# Fitting a minibinder to a MarR-type helical surface

The site on this target, an HTH marR-type domain-containing protein from Eubacteriales, mixes aromatic and aliphatic side chains with arginines and other polar groups. A binder has to cover the oily surface while accommodating neighbors that are costly to take out of water. Here a 67-residue minibinder approaches that problem with two helices.

Target sequence: MEQPNIFMSYLRVTQHMSQQFRSHFGRLDLTFPQALVLTVLGEDGPVPISALAERTGSANSTVSGIVDRLEKLGLARRQRSETDRRVIYVCATEKYNALRAKAATDVSGYFSSLLSGMSQEDRAMIAAAFQKLDDALLQAGTEQPGP

Starting binder sequence: SNAMGIVLYVRVLGDQLKKIRPVAERIQELERQGEEDSPEYRRARREFDRKAAQHARDEAQWLKVLQ

Modelled complex:
Amino acid sequence: MEQPNIFMSYLRVTQHMSQQFRSHFGRLDLTFPQALVLTVLGEDGPVPISALAERTGSANSTVSGIVDRLEKLGLARRQRSETDRRVIYVCATEKYNALRAKAATDVSGYFSSLLSGMSQEDRAMIAAAFQKLDDALLQAGTEQPGP
Amino acid sequence: SNAMGIVLYVRVLGDQLKKIRPVAERIQELERQGEEDSPEYRRARREFDRKAAQHARDEAQWLKVLQ
Repeated sequence: MEQPNIFMSYLRVTQHMSQQFRSHFGRLDLTFPQALVLTVLGEDGPVPISALAERTGSANSTVSGIVDRLEKLGLARRQRSETDRRVIYVCATEKYNALRAKAATDVSGYFSSLLSGMSQEDRAMIAAAFQKLDDALLQAGTEQPGP
Repeated sequence: SNAMGIVLYVRVLGDQLKKIRPVAERIQELERQGEEDSPEYRRARREFDRKAAQHARDEAQWLKVLQ
């Protein structure tokens, strides 16, 4: 009898999801730091560089370098605040907003198809399993080893 | 919720895992063959450790942004 291998199941699920979204979104060759900054811009709109630094846990100079790269890719641009000229905001471009709109459509369509193929009981079982796993991981992270 | 954040997470961090998997499989195969002393095993272990550590750091940082 072979027991479920949770780690290998996680890897298979992650890979299947990645494959699905790759086919729906084209090739978006971003580094992790670039993607992290873009995620914040997509949620918050125009964002001061200092706020990006705080949200990403990075130094201002590091974020400024990432923004330079995103500007060259056409995904972000700087603009100076009209009310405080010392403040530089980073804004999403039209190109990035088009990618965000496509992502919203493709994510919604993917999950709608997935859910329509599952019974309510199966969805509840999966949600409960993830909650149990999350609880177990949180418990392990908050406990110190014994003596 | 952040649909673009989900896409970026799946694409970027998922692609990292996709690159880690064959290295992990190679290590398991070498262990099955008893080749833990081989130079190939040492190279694969170093590559796995480097990639896994980078992935763990990136995942932790990403979760802070997504909540």

All structures and effects described here come from computation, and none from experiment. Each variant is made from, and compared with, the best design so far, called the incumbent. Mutations always refer to the binder.

1. Should W62M be avoided? No, it boosts predicted binding. On the binder's second helix, methionine keeps the tryptophan's contacts with target F32, A35 and L36 and also reaches T39. Binder V65 and L66 now meet target V40 and T39, respectively, and binder R21 meets target L11. A slimmer, flexible side chain may let the helix settle more snugly. This variant becomes the incumbent.

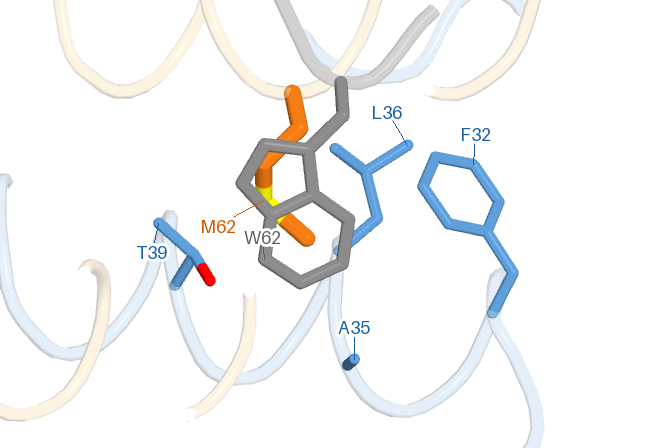
W62M is shown with target F32, A35, L36 and T39, with the old side chain in gray, the new one in orange and target residues in blue. Throughout, dashed lines are the polar contacts of just the one model drawn; the text counts only contacts that most of the models share.

2. Evaluate M62L: is the predicted binder better, worse or equivalent? Worse. Leucine still touches target F32 and L36 but loses A35 and T39, and binder V7 parts from target F21. Both side chains are hydrophobic, so shape is the likely difference: unbranched methionine seems to follow this surface better than either leucine or tryptophan. M62 stays.

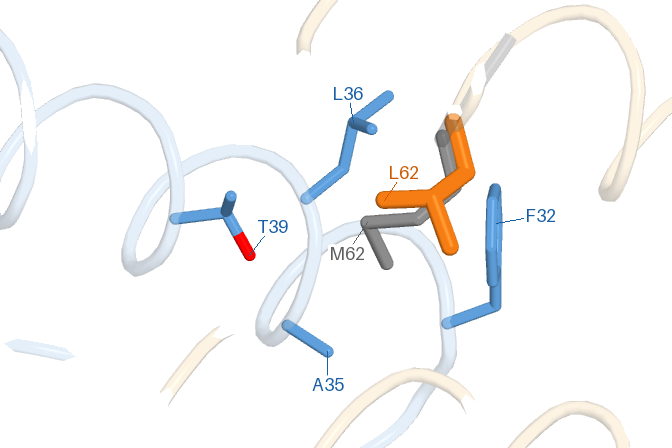
M62L is shown beside target F32, A35, L36 and T39.

3. Do N2K and V10L together improve complementarity with the target? No, predicted binding is about the same. In the binder's opening loop, K2 forms a salt bridge with target E43 in place of hydrogen bonds to E43 and the T39 backbone. On the first helix, L10 keeps target M17 and F21 but loses S18. Gains and losses may cancel, and neither mutation is kept.

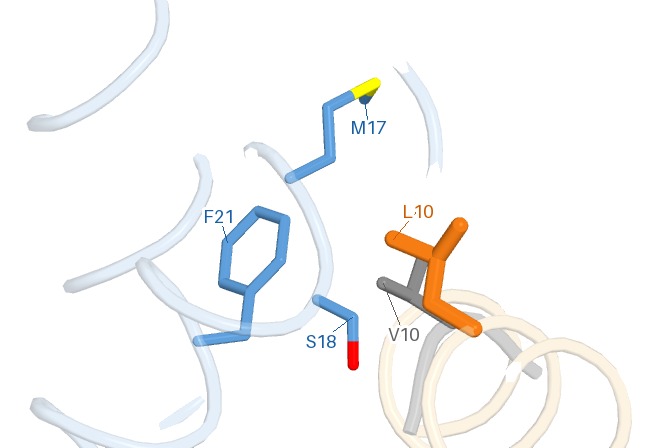
V10L is shown with target M17, S18 and F21.

4. Should M4Q be avoided? Yes, computed binding drops. Near the start of the binder's first helix, M4 nestles among target Y96, L99, R100 and A103, and glutamine retains only R100. Its length is similar, but its polar amide probably suits this largely nonpolar pocket less well. New contacts farther along the helix do not compensate, and the incumbent stands.

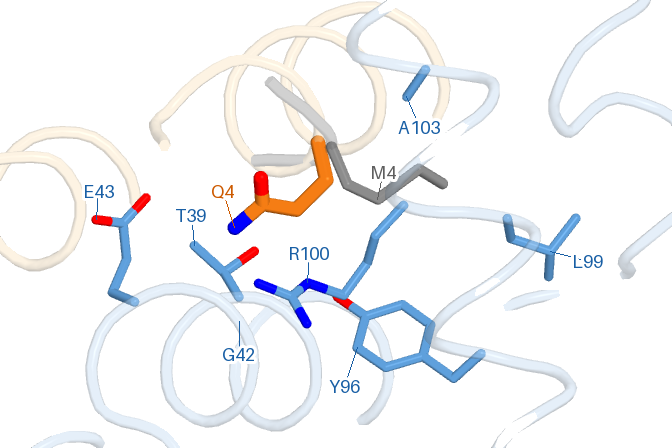
M4Q is shown among target residues including Y96, L99, R100 and A103.

5. Evaluate A3P with A52W: is the predicted binder better, worse or equivalent? Better. At the start of the first helix, where proline is generally tolerated, P3 touches target A103, A104 and V107 just as alanine does. On the second helix, W52 reaches target F7, whereas A52 has no steady partner. Binder L8 also gains target L38, and binder V12 gains target A35. The aromatic contact is a plausible cause, but neither mutation is tested alone. Both are carried forward.

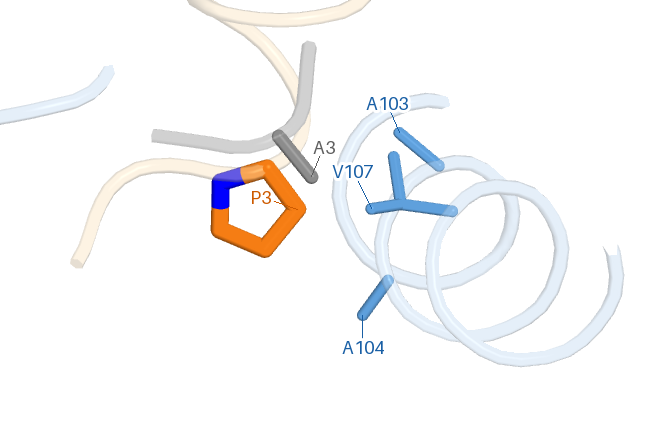
A3P is shown against target A103, A104 and V107.

6. Does M4W improve complementarity at the interface? No, modelled binding worsens. Tryptophan keeps target Y96, L99, R100 and A103 and even adds a hydrogen bond to Y96, although binder P3 loses target A103. The contacts do not readily explain the decline; the rigid ring may crowd this end of the helix. M4 is retained.

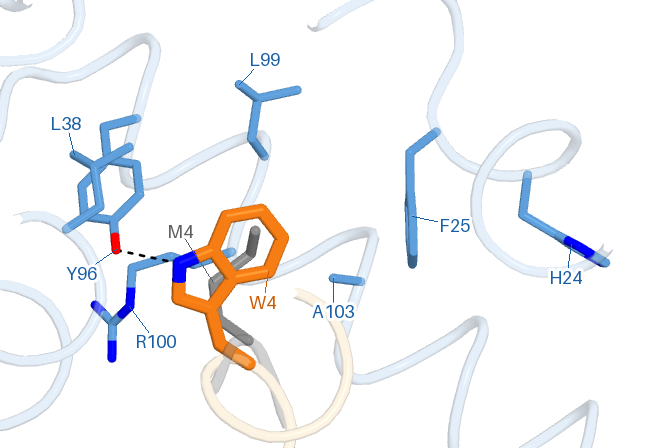
M4W is shown with nearby target residues, including F25, Y96, L99, R100 and A103.

7. Should V7I be avoided? Not necessarily; it is predicted to be neutral. On the first helix, isoleucine preserves valine's contacts with target F21, F25 and A103 and extends to V107. This hydrophobic patch appears to have room for an extra carbon without rewarding it. The incumbent keeps V7.

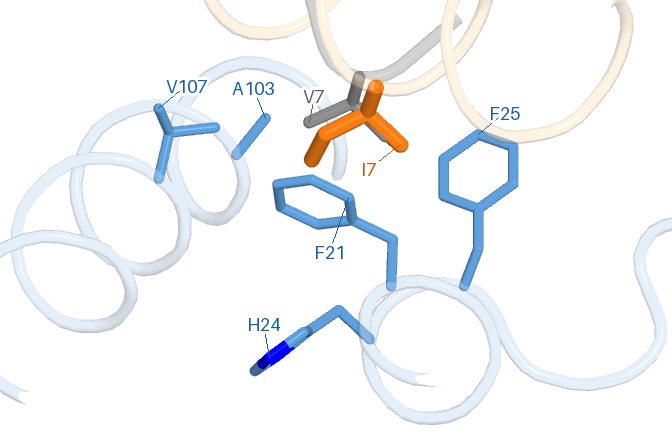
V7I is shown beside target F21, H24, F25, A103 and V107.

8. Evaluate R21P with D58S: is the predicted binder better, worse or equivalent? Worse. Binder R21 rests against target L11 and hydrogen-bonds to Q15, though it lies near the like-charged R12. Proline only grazes target M8, L11 and Q15. On the second helix, S58 touches target F32 as the aspartate does. A proline well inside the first helix may disturb its backbone, but the two effects cannot be separated. Both mutations are dropped.

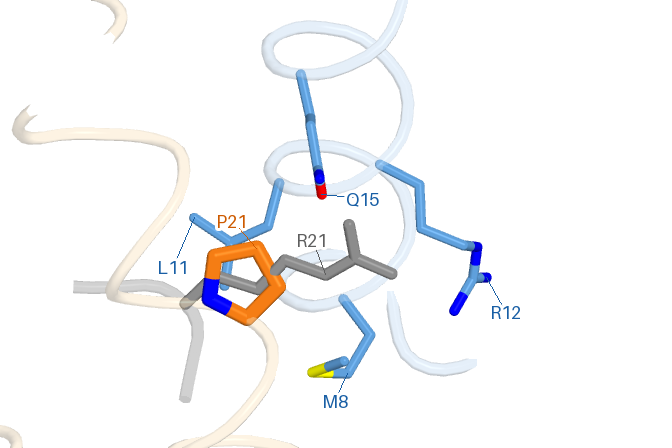
R21P is shown facing target M8, L11, R12 and Q15.

9. Do M4S and Q16V improve the fit to the target? No, predicted binding worsens sharply. Serine hydrogen-bonds to target R100 but gives up Y96, L99 and A103. Farther along the first helix, Q16 brushes target F32, while V16 has no lasting contact. An underfilled pocket around binder position 4 is a likely cost, and valine's modest helix propensity could add to it. The incumbent is unchanged.

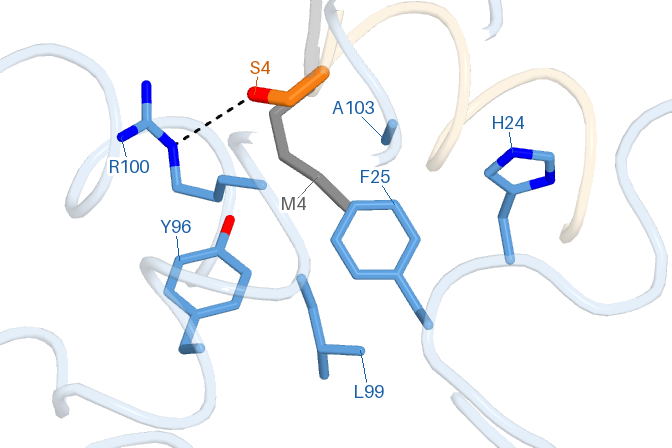
M4S is shown with target H24, F25, Y96, L99, R100 and A103.

10. Should the pair L8M and G14S be avoided? Yes, expected binding falls. Both lie on the first helix, where M8 adds target Y96 to leucine's contacts with A35 and L38, and S14 meets target S18 more fully than glycine does. Binder V12, however, loses target A35. The larger side chains might shift the helix, but the contacts give no clear explanation. Neither mutation is adopted.

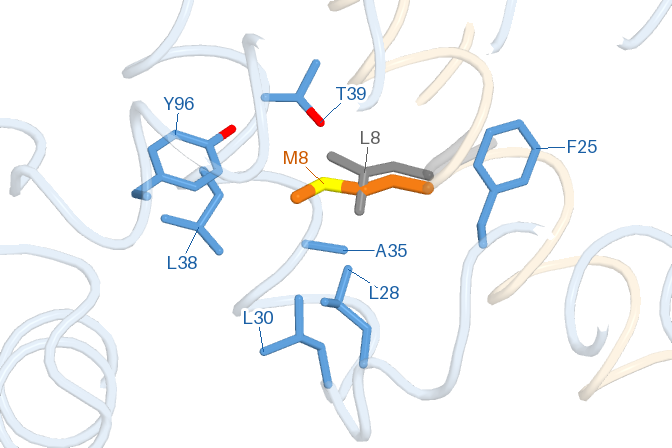
L8M is shown among target residues including A35, L38 and Y96.

11. Evaluate V10Y: is the predicted binder better, worse or equivalent? Equivalent. Tyrosine still lies against target M17 and F21, and a backbone hydrogen bond to S18 replaces valine's packing there. Together with the leucine variant, this suggests that binder position 10 accepts larger side chains with little benefit. V10 remains.

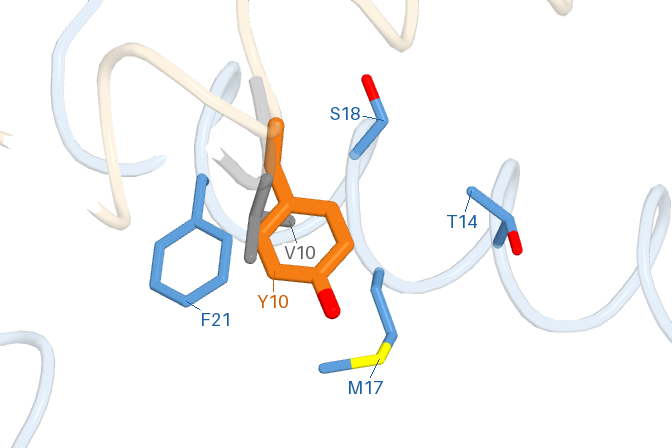
V10Y is shown next to target T14, M17, S18 and F21.

12. Do M4Y and V7A improve complementarity with the target? No, computed binding is far worse. Tyrosine touches target Y96 and R100 but misses L99 and A103. Alanine loses target F25 and A103 and only skims F21. Binder P3 also parts from target A103, so the pair probably loosens a continuous hydrophobic patch, though each mutation's share is unknown. The incumbent holds.

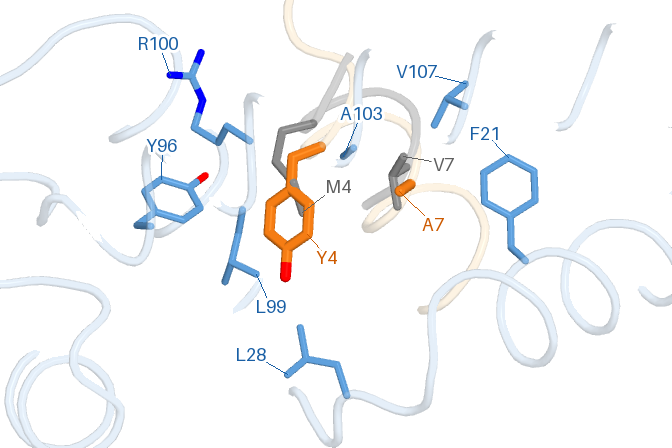
M4Y and V7A are shown with target residues including F21, Y96, L99, R100 and A103.

13. Should Q16G be avoided? Yes, predicted binding drops. Glycine gives up the glutamine's glancing contact with target F32, and binder V12 loses target A35. Since the direct contact is so light, the cost may come from glycine's flexibility, which tends to destabilize the middle of a helix. Q16 stays.

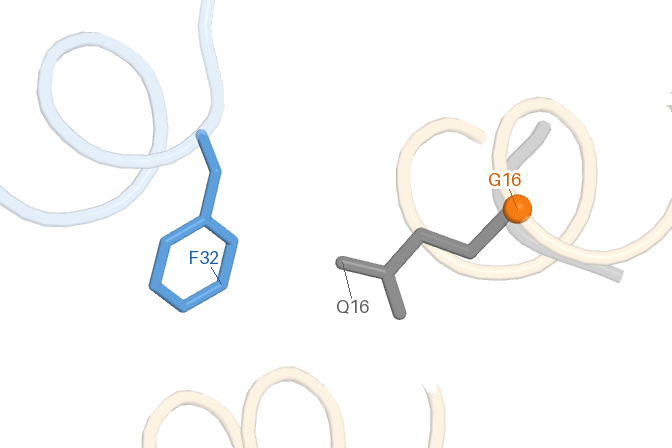
Q16G is shown near target F32.

14. Evaluate P3A with Q28E: is the predicted binder better, worse or equivalent? Equivalent. Alanine covers target A103, A104 and V107 as proline does. Later in the first helix, E28 trades glutamine's contact with target M8 for a hydrogen bond to N5. This hints that W52 matters more than P3 in variant 5, although Q28E could be masking a loss. The incumbent keeps P3 and Q28.

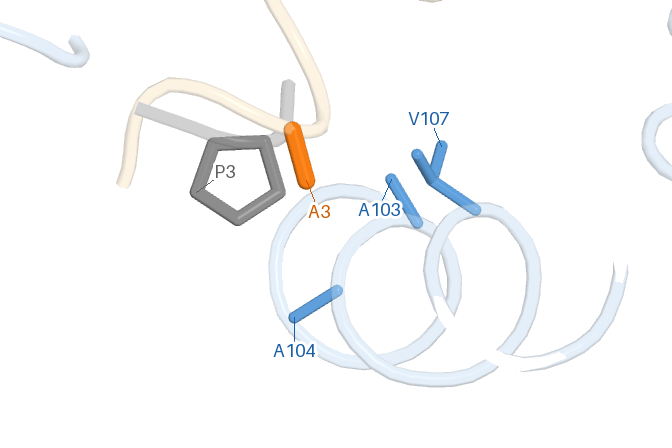
P3A is shown against target A103, A104 and V107.

15. Does M4D improve complementarity at the interface? No, modelled binding worsens. Aspartate forms a salt bridge with target R100 but leaves Y96, L99 and A103. Binder P3 also loses target A103, and binder L8 loses target L38. The charge pair apparently cannot repay the lost nonpolar contact, in keeping with the glutamine and serine variants. M4 is kept.

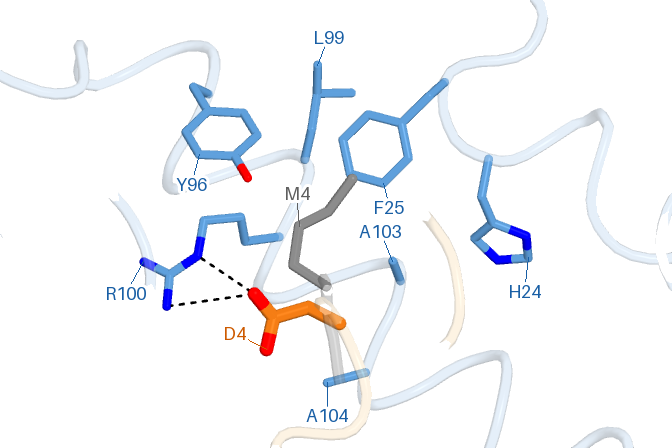
M4D is shown among target residues including Y96, L99, R100 and A103.

16. Should the pair R11I and R21Q be avoided? No, it greatly boosts predicted binding. On the binder's first helix, R11 sits close to target R22, and R21 close to target R12. Isoleucine keeps contact with target R22 and adds F21, while glutamine stays against target L11 but gives up the hydrogen bond to Q15. Binder G14 gains a backbone hydrogen bond to target Q15, and binder I6 meets target F21. Relief of charge repulsion and better hydrophobic contact are likely reasons, though the credit belongs to the pair. This variant becomes the incumbent.

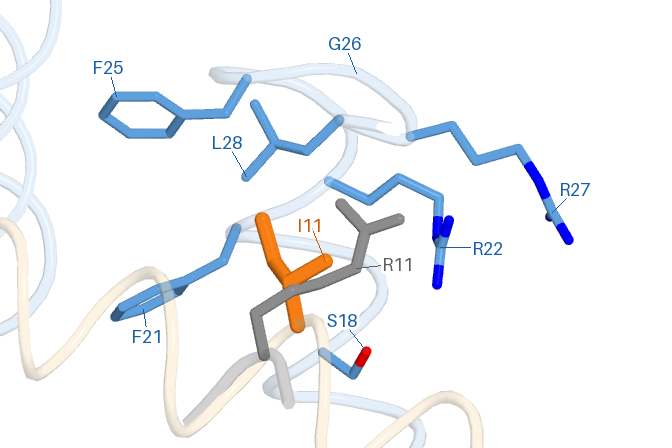
R11I is shown with target residues including S18, F21, R22 and F25.

17. Evaluate I11G with V65N: is the predicted binder better, worse or equivalent? Far worse. Glycine loses target F21 and scarcely reaches S18 and R22. Near the end of the second helix, asparagine keeps target L36 but loses T39, V40 and the backbone hydrogen bond to R55. Glycine is uncharged like isoleucine, so the decline probably reflects lost packing on either or both helices, perhaps with added flexibility. Neither mutation is kept.

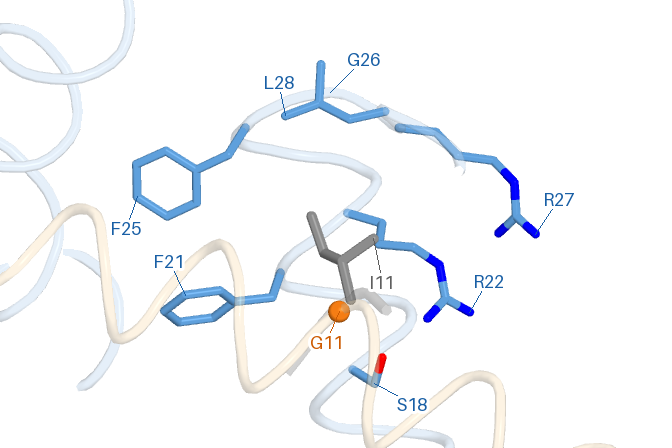
I11G is shown with target residues including S18, F21, R22 and F25.

18. Does Q61E improve the fit to the target? No, expected binding is essentially unchanged. On the second helix, glutamate lies against target F32 and L36 as glutamine does, but loses the hydrogen bond to the T56 backbone. That bond seems to contribute little, and the similarly shaped side chains may pack equally well. Q61 remains.

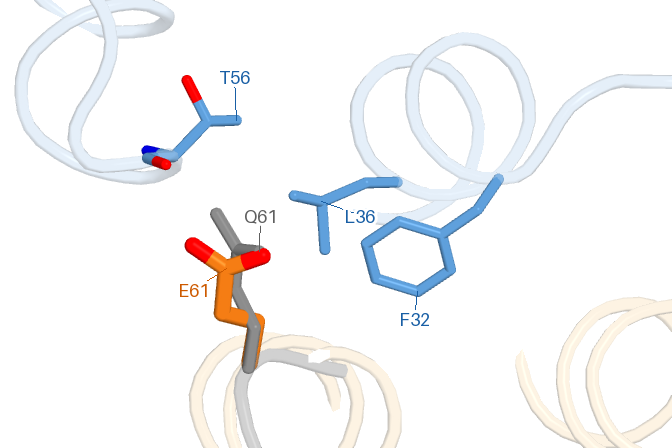
Q61E is shown beside target F32, L36 and T56.

The best design overall is variant 16, which carries A3P, R11I, R21Q, A52W and W62M. Its predicted binding is far better than that of the start, and its interface is modelled with confidence.

Final binder sequence: SNPMGIVLYVIVLGDQLKKIQPVAERIQELERQGEEDSPEYRRARREFDRKWAQHARDEAQMLKVLQ

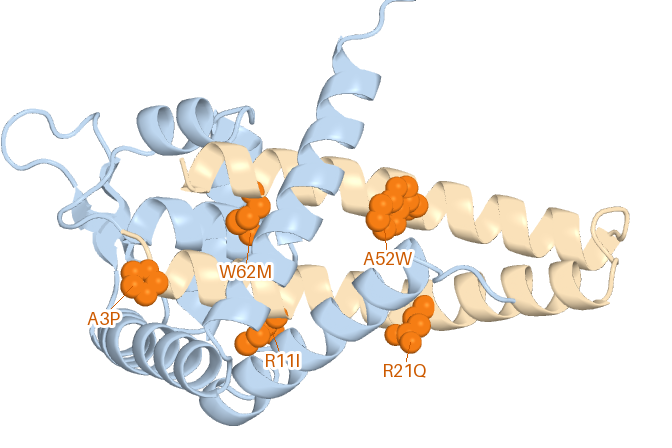
The whole final complex is shown with the target in pale blue, the binder in pale orange and the side chains that differ from the start as orange spheres.

For this target, the predictions favor a well-fitted hydrophobic face on the binder's first helix. Methionine is preferred at position 4, against target Y96, L99, R100 and A103; every variant with a polar, charged or aromatic replacement fares worse. Binder position 7 takes valine or isoleucine against target F21 and F25, and binder L8 covers target A35 and L38. Near target R22 and R12, the favored binder combination is the uncharged I11 and Q21.

On the second helix, the predictions favor methionine at position 62, spanning target F32, A35, L36 and T39. The best design also sets V65 against target L36, T39 and V40, and its W52 against target F7, though neither position is tested alone. Binder positions 3, 10 and 61 appear more forgiving.

The computed results argue against placing arginine opposite the target's arginines, shrinking the hydrophobic side chains that carry the interface, or introducing glycine or proline into the middle of the first helix. They favor keeping close nonpolar contact over trading it for a hydrogen bond or salt bridge.